# Covering an Exposed Sheet: A Nanobody on Cas2

## The surface under the binder

The target is the CRISPR-associated endoribonuclease Cas2 from *Thermotoga maritima*, a small protein from a bacterial defence system. The binder is a nanobody, and it covers one face of the target's β-sheet. That face is largely greasy: Y2, I4, V6, Y63, M65 and F71 lie on strands, and F85 and F87 join them from a loop near the chain's end. Charged residues surround them, with E34 and E36 acidic and K26, R61 and K69 basic.

Target sequence: MYVIMVYDVNEKRVAKILKIARKYLKWVQNSVLEGELSPGKYEKLKLEVSRLIDEKEDSVRFYVMDSQKVFNLETLGVEKGEDGFIF

Starting binder sequence: QVQLQESGGGLVQAGGSLRLSCAASGISLSFYILAWYRQTPGKQRERIAIILRTGYTSYVDSVKGRFTISRDDAKNTMYLQMNSLIPEDTAVYYCNLQEFSPTGVREFWGRGTQVTVSS

The two are predicted to dock like this:
Amino acid sequence: MYVIMVYDVNEKRVAKILKIARKYLKWVQNSVLEGELSPGKYEKLKLEVSRLIDEKEDSVRFYVMDSQKVFNLETLGVEKGEDGFIF
Amino acid sequence: QVQLQESGGGLVQAGGSLRLSCAASGISLSFYILAWYRQTPGKQRERIAIILRTGYTSYVDSVKGRFTISRDDAKNTMYLQMNSLIPEDTAVYYCNLQEFSPTGVREFWGRGTQVTVSS
Repeated sequence: MYVIMVYDVNEKRVAKILKIARKYLKWVQNSVLEGELSPGKYEKLKLEVSRLIDEKEDSVRFYVMDSQKVFNLETLGVEKGEDGFIF
Repeated sequence: QVQLQESGGGLVQAGGSLRLSCAASGISLSFYILAWYRQTPGKQRERIAIILRTGYTSYVDSVKGRFTISRDDAKNTMYLQMNSLIPEDTAVYYCNLQEFSPTGVREFWGRGTQVTVSS
């Protein structure tokens, strides 16, 4: 599966979330990482991120390309954009 | 000002090949996810090929194995190599750029180039 991770987190957690995400994905742009992941690695990434963030103020979005070659959106924390958007 | 210029379309016989180009100005393609779309008469525009910033590519089944998307960031240009063309490939072809950010997805579109495949 191909994953794009986009985050908007409190400054005190920015360095930690980037360190976590770079274990799984390539840093491509400020607050954006992407790459190919196995389903197991993707679930592990989500778990590590969920343990770090403050669900009341942080936002992490995962755009996941499935077998139909479209991106599906999964969000951890605060919803900060259009949901249900298909590319 | 962002400008996208497609070229390389035209009339070609079935079984033939074309190479489409999308040259960008006002932005650097290296920061964007790039795609080719096409629109056939009477149908909605569909994404047929995508190339991600890591170099990962994906295609719809109808063009897989025949079409190849590529990027040349030094020339600020994206390409679509189209081989083994069939009349069903007749469409207007559009280049598309996408930027994912915390606030959403931004898009830029080319003006389109006509491809016509005759039997």

Binder residues are numbered sequentially along the chain, not by an antibody scheme. In the starting design, CDR2 supplies L52, R53, T54 and Y56, which meet Y2, E34, E36, M65 and F71 of the target. CDR3 supplies F100, P102 and V105, which meet I4, V6, Y63, F85 and F87.

Structures and outcomes alike are computed: the effect of each replacement is read from how a structure prediction model rates the interface, not from an experiment. Each variant is built on the reference, the best design so far, and takes its place only if predicted to bind better.

## CDR1, beside Q29

Q: What would you expect if F31G were applied to the binder and then tested against the target?

A: Expect roughly unchanged binding, by the model's estimate. F31 is in CDR1, and in the reference it only grazes the target's Q29. G31 does the same with no side chain at all. The aromatic ring was probably contributing little here, so removing it costs little. The reference stays as it is.

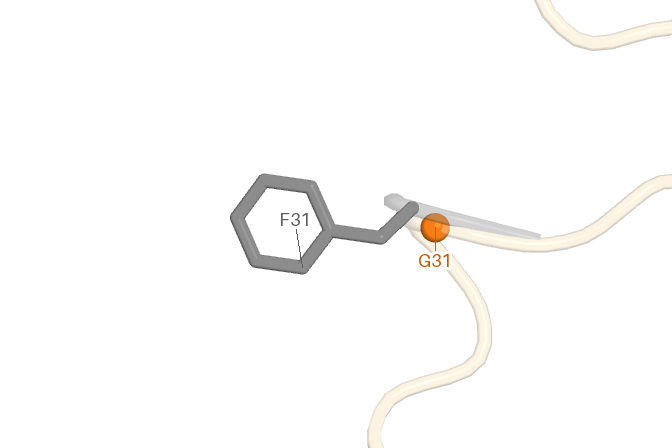
Close-up of F31G, with the old side chain in gray and the new residue in orange; no target residue (blue) is close enough to be drawn. Throughout, dashed lines are the polar contacts of just the one model drawn; the description keeps to bonds found in a majority of the models.

Q: Would the F31L variant be preferred over the reference for engaging the target?

A: No; neither is predicted to bind better. Leucine keeps a greasy side chain at position 31 but gives up the ring, and its contact with the target's Q29 is as slight as before. A polar neighbour touched this lightly probably offers little reward for either shape. The reference is kept.

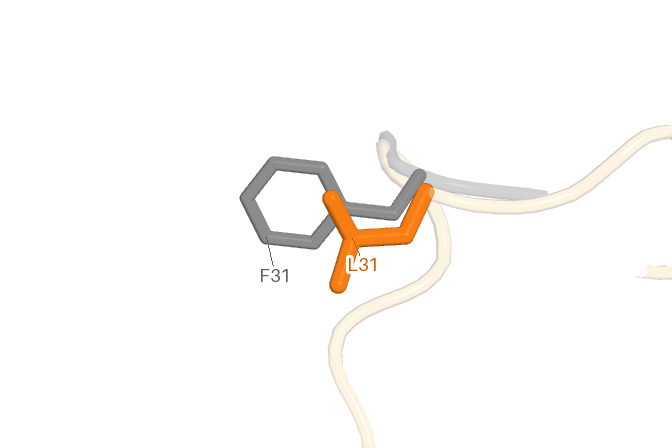
Close-up of F31L; no target residue is close enough to be drawn.

## CDR2 and CDR3 across the sheet

Q: What's the binding outcome of L52D/T54V?

A: A large reduction, as modelled. In the reference, L52 of CDR2 rests against the target's Y2 and F71, while T54 hydrogen-bonds to Y2 and lies against K26 and E34. The variant gives no binding arrangement the model trusts, so its new contacts cannot be read. An acidic side chain suits the greasy Y2 and F71 poorly, which is a likely part of the trouble, but the two replacements came together and their shares are unknown. The reference stands.

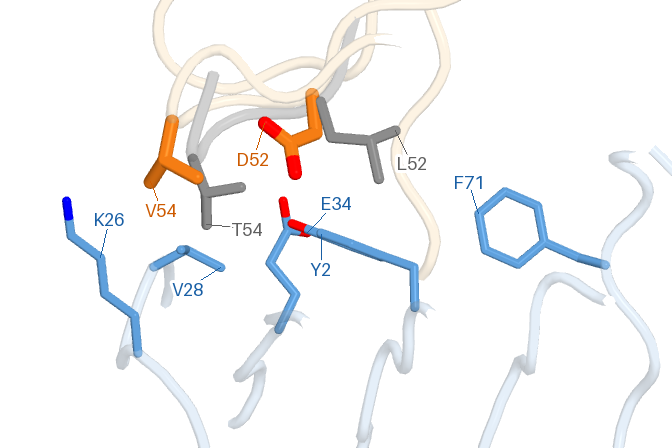
Close-up of L52D and T54V laid onto the earlier design's pose, with target residues Y2, K26, V28, E34 and F71.

Q: Evaluate P102K: better binder, worse binder, or equivalent?

A: Equivalent, by prediction. P102 in CDR3 sits against the target's V6, and its backbone hydrogen-bonds to R61. K102 keeps that backbone bond but trades V6 for D8, and the binder's F31 settles more firmly on Q29. The attraction between lysine and the acidic D8 may offset the greasy contact that is lost. The reference does not change.

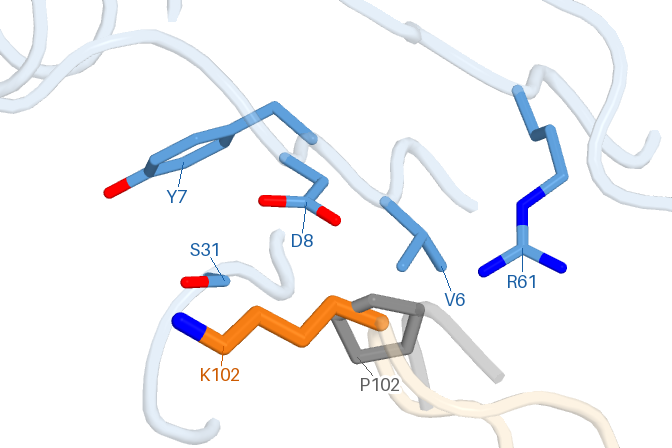
Close-up of P102K, with target residues V6, Y7, D8, S31 and R61.

Q: How does the Y56M/Y59P variant stack up against the reference on binding?

A: Behind it, according to the model. Y56 in CDR2 lies over the target's Y2, E36 and M65; M56 keeps Y2 and E36 but loses M65. Nearby, Y59 had only a light touch on K69, and P59 has no lasting contact. The binder's T54 and E99 also lose their hydrogen bonds to Y2 and Q29, although R47 and F100 gain contacts with K69 and F71. Methionine may be a poor stand-in for a broad aromatic ring, but the pair cannot be separated. The reference remains.

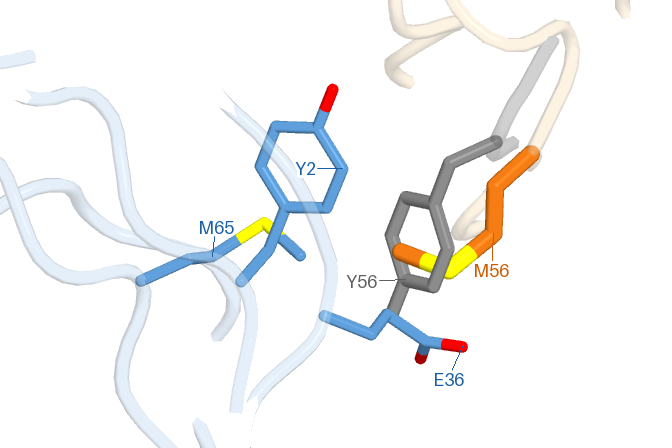
Close-up of Y56M, with target residues Y2, E36 and M65.

Q: Would Q98M/V105Y disrupt binding to the target?

A: No, predicted binding looks undisturbed. Both positions are in CDR3. Y105 holds on to the target's F85 just as V105 did, while M98 gives up the faint contact that Q98 had with F87. Elsewhere the binder's I50 comes to rest on M65 and F71. A greasy or aromatic residue plausibly suits F85 in either form, and the remaining gains and losses seem to cancel. The reference is unchanged.

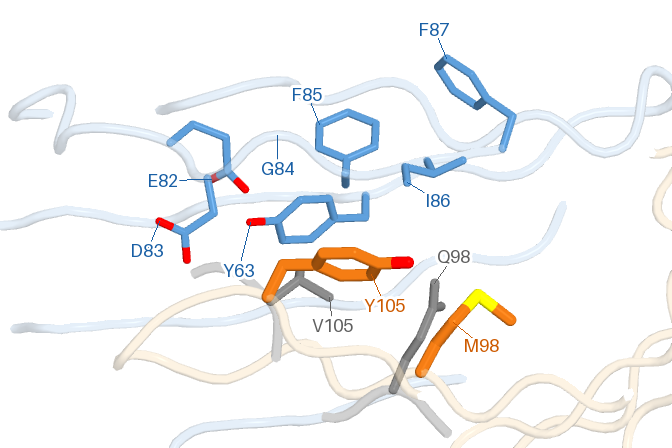
Close-up of Q98M and V105Y, with target residues Y63, E82, D83, G84, F85, I86 and F87.

Q: What would you expect if I33K/Y56H were applied to the binder and then tested against the target?

A: Expect much weaker binding, on the model's reading. I33 in CDR1 lightly touches the target's I4 and E34, and Y56 covers Y2, E36 and M65. With both replaced, the model finds no placement it can stand behind, so there are no new contacts to compare. A charged lysine beside the greasy I4 is one plausible problem, but the loss belongs to the pair. The reference is retained.

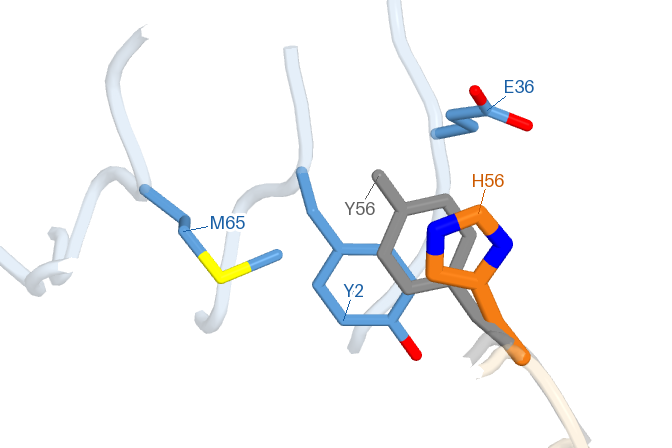
Close-up of Y56H laid onto the earlier design's pose, with target residues Y2, E36 and M65.

## The patch around Y2, M65 and F71

Q: Would the L52F variant be preferred over the reference for engaging the target?

A: Yes, it is predicted to bind far better. L52 touches the target's Y2 and F71; F52 keeps both and adds E34 and M65. The binder's Y56 gives up its own contact with M65, so the ring partly takes over ground already covered. With a single replacement, the gain can be assigned to it, and the likely reason is that a large aromatic side chain covers more of this greasy patch than leucine does. L52F is carried forward in the new reference.

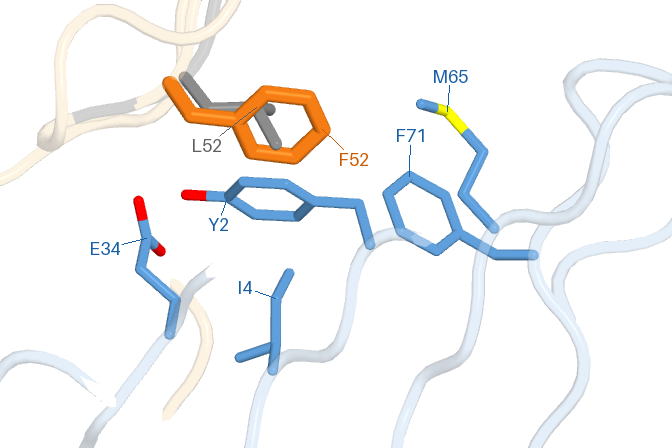
Close-up of L52F, with target residues Y2, I4, E34, M65 and F71.

Q: What's the binding outcome of Y56F?

A: No meaningful shift is predicted. The replacement removes only the hydroxyl of Y56, and F56 keeps the same contacts with the target's Y2 and E36. The ring therefore seems to matter more here than the polar group at its tip. The reference, with L52F, stays in place.

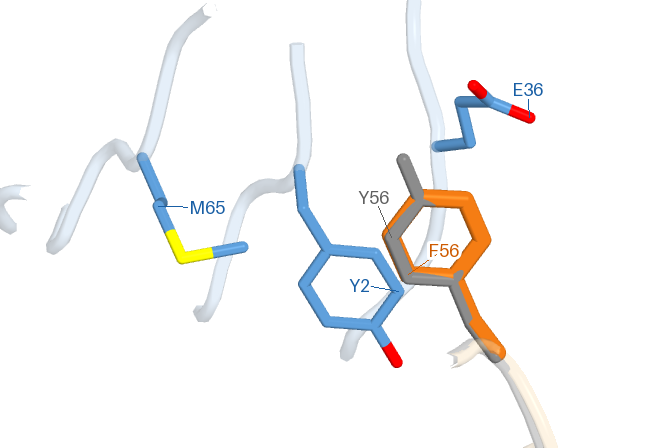
Close-up of Y56F, with target residues Y2, E36 and M65.

Q: Evaluate S58D/G104K: better binder, worse binder, or equivalent?

A: Worse binder, by prediction. S58, at the end of CDR2, skims the target's M65 and K69; D58 presses closer to both and forms a salt bridge with K69. In CDR3, G104 had a slight contact with R61, and K104 has none that lasts. The binder's V105 also loses Y63, while F100 gains F87 and P102 gains S31. Lysine near the equally positive R61 may be unfavourable, but the two replacements are not separated. What the result does show is that one new salt bridge need not improve the whole. The reference is kept.

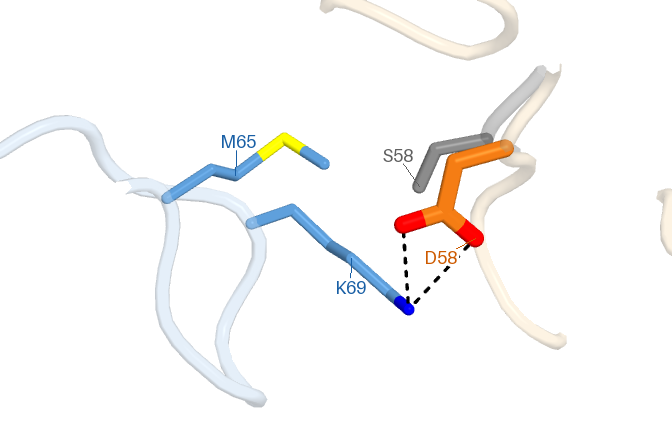
Close-up of S58D, with target residues M65 and K69.

## From I4 to F87, and the edges of CDR1 and CDR2

Q: How does the I33V/Q98L variant stack up against the reference on binding?

A: Ahead of it, in the model's ranking. The smaller V33 only brushes the target's I4, where I33 had rested firmly, and it also brushes E34. In CDR3, Q98 had a faint contact with F85, while L98 sits squarely against F87. The binder's F52 gains I4, and E99 loses its hydrogen bond to Q29. Greasy leucine against aromatic F87 is a plausible source of the gain, though the pair leaves the credit shared. Both replacements join L52F in the new reference.

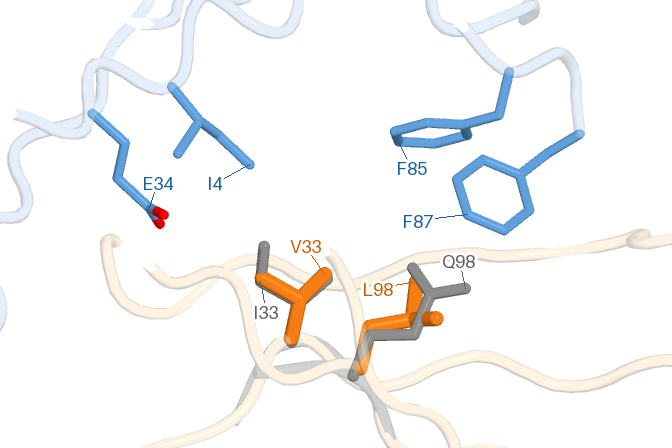
Close-up of I33V and Q98L, with target residues I4, E34, F85 and F87.

Q: Would Y56F disrupt binding to the target?

A: No, predicted binding looks undisturbed. This is the earlier replacement tried again on the updated reference, and F56 once more matches Y56 in its contacts with the target's Y2 and E36. The hydroxyl again appears dispensable while the ring is present. The reference does not move.

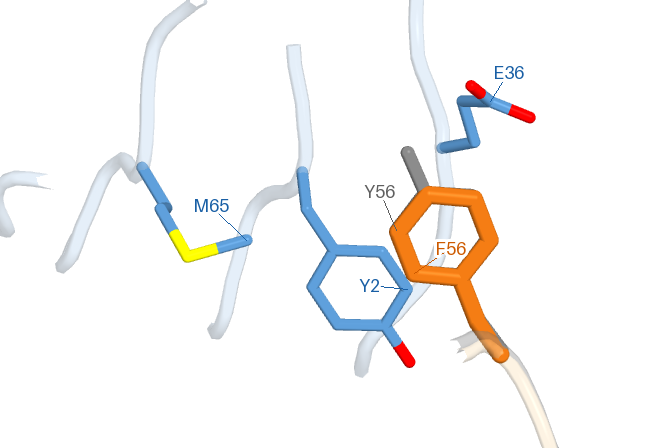
Close-up of Y56F on the updated reference, with target residues Y2, E36 and M65.

Q: What would you expect if F31I were applied to the binder and then tested against the target?

A: Expect roughly unchanged binding, as computed. F31 now rests properly on the target's Q29, and I31 reduces that to a light touch. The lost contact has no visible price, probably because a greasy side chain gains little from polar Q29. The reference stays.

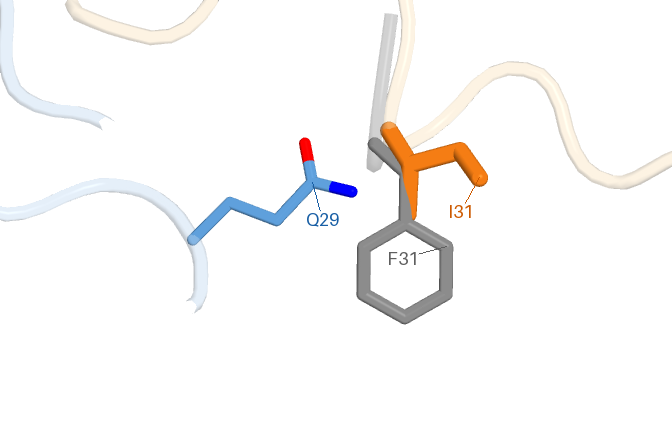
Close-up of F31I, with target residue Q29.

Q: Would the Y59R variant be preferred over the reference for engaging the target?

A: No; neither is predicted to bind better. Y59 lies at the edge of CDR2 and only skims the target's K69, and R59 does the same. Arginine and lysine carry the same charge, but at so slight a contact any repulsion is probably small. The reference is retained.

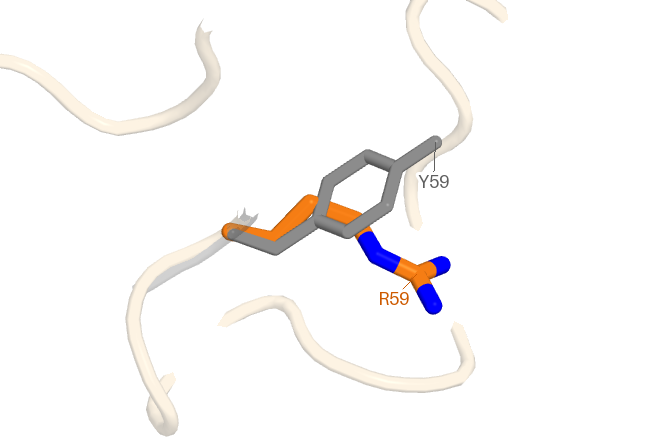
Close-up of Y59R; no target residue is close enough to be drawn.

## E34, and the tip of CDR3

Q: What's the binding outcome of R53S?

A: A reduction, by the model's estimate. R53 in CDR2 forms a salt bridge with the target's E34, hydrogen-bonds to Q29 and lies along V28, while its backbone also hydrogen-bonds to E34. S53 keeps the backbone bond and makes a side-chain hydrogen bond to E34, but the salt bridge, Q29 and V28 are all lost. The binder's F52 also loses E34. Serine is short and uncharged, so it probably cannot replace arginine's pull on an acidic partner. The reference remains.

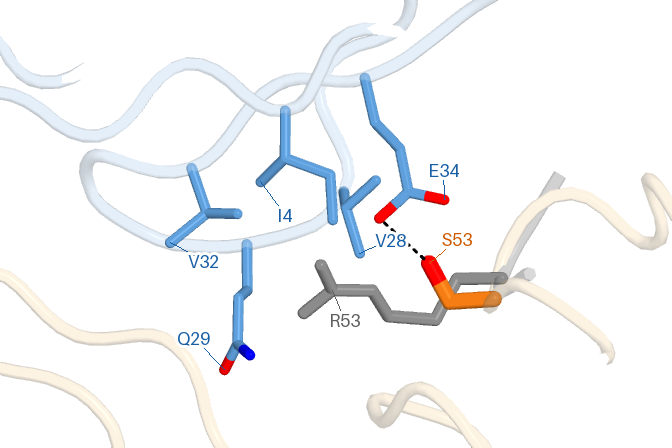
Close-up of R53S, with target residues I4, V28, Q29, V32 and E34.

Q: Evaluate L98D/G104Q: better binder, worse binder, or equivalent?

A: Much the worse binder, as predicted. In the reference, L98 sits against the target's F87, and G104 lightly touches R61 and Y63. The model offers no trustworthy arrangement for the variant, so its contacts are unknown. Placing an acidic side chain where a greasy one met F87 is a likely contributor, but G104Q came with it and may share the blame. The reference holds.

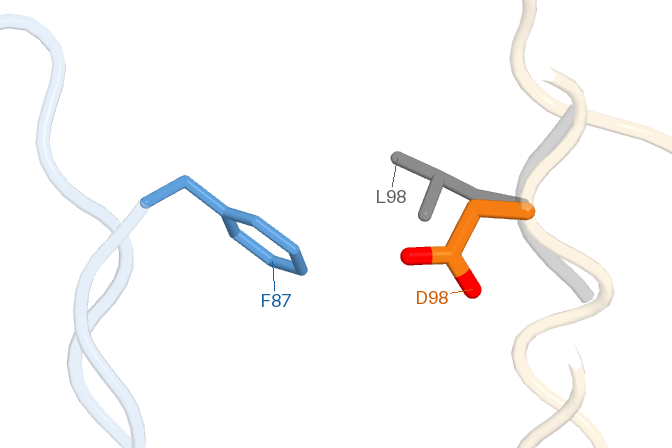
Close-up of L98D laid onto the earlier design's pose, with target residue F87.

Q: How does the S58T variant stack up against the reference on binding?

A: Roughly level with it, on prediction. T58 makes fuller contact with the target's M65 and K69 than S58 did, while the binder's I50 lets go of M65. The extra methyl group seems to gain about as much as is lost next door. The reference is unchanged.

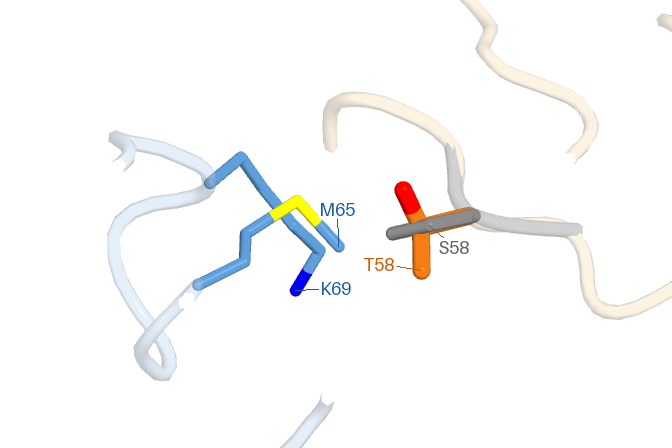
Close-up of S58T, with target residues M65 and K69.

Q: Would T103P disrupt binding to the target?

A: No, binding looks undisturbed in the model. T103, near the tip of CDR3, lightly touches the target's R61, K80, G81 and E82; P103 keeps only R61. Meanwhile the backbone of the binder's S101 gains a hydrogen bond to R61. The contacts given up were slight, which probably explains why losing them matters so little. The reference stays.

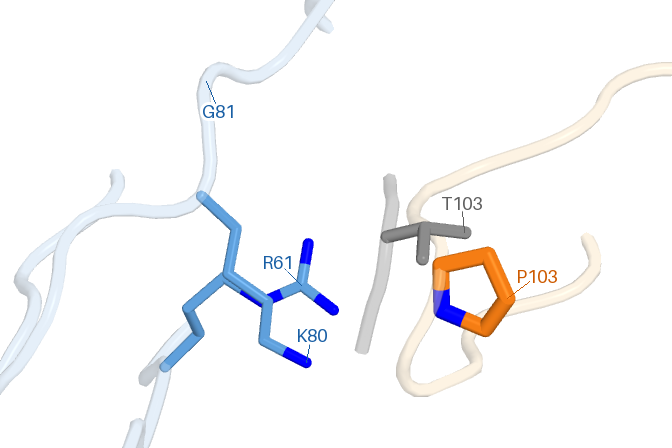
Close-up of T103P, with target residues R61, K80 and G81.

The best design overall is therefore the starting binder with I33V, L52F and Q98L. It is predicted to bind far better than the start, though its modelled interface earns only moderate confidence.

Final binder sequence: QVQLQESGGGLVQAGGSLRLSCAASGISLSFYVLAWYRQTPGKQRERIAIIFRTGYTSYVDSVKGRFTISRDDAKNTMYLQMNSLIPEDTAVYYCNLLEFSPTGVREFWGRGTQVTVSS

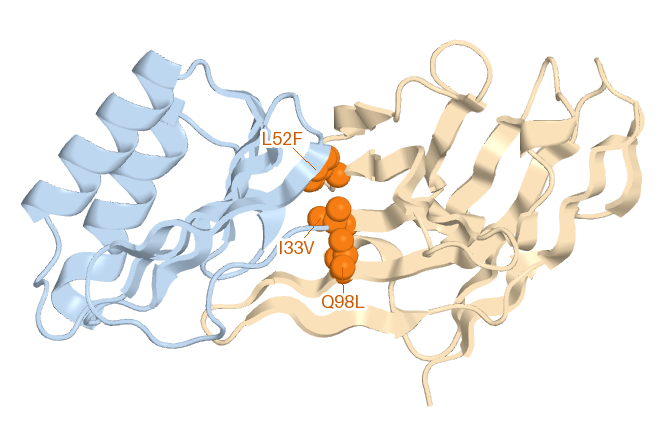
The whole final complex, with the target in pale blue, the binder in pale orange and the side chains that differ from the start as orange spheres.

## What this target wants from a binder

The predictions favor a large aromatic side chain at position 52, lying over the target's Y2, I4, M65 and F71. This is the clearest lesson, because L52F was tried alone and brought a large predicted gain. An acidic residue there looks unwise, although L52D was tried only alongside T54V.

Position 53 favors arginine, which pairs with acidic E34 and also reaches Q29 and V28. R53S, also tried alone, was predicted to be worse. Position 56 accepts tyrosine or phenylalanine equally. Methionine and histidine appeared there only in variants that fared worse, each with a second replacement, so keeping an aromatic ring is the cautious choice.

In CDR3, leucine at position 98 appears to suit F87, but it arrived together with I33V. Greasiness alone is no guarantee: Q98M, paired with V105Y, found no lasting contact and brought no gain. Aspartate at 98 is best avoided, with the doubt that G104Q accompanied it. G104 itself is probably best left alone, since both variants that changed it fared worse, though never by that change alone. Position 105 seems to accept valine or tyrosine against F85.

Positions 31, 59, 102 and 103 look tolerant of the single replacements tried, so they may be free to serve other needs. Position 58 accepts threonine, while the salt bridge formed by S58D came in a weaker variant. One feature remains untested: the binder's K64 lies near the target's K69, and two like charges so close may be worth relieving.

Overall, the predictions favor broad aromatic and greasy cover over the middle of the sheet, with arginine matched to E34 at its edge. They advise against placing charge on the greasy patch, and against judging a replacement by one new contact alone.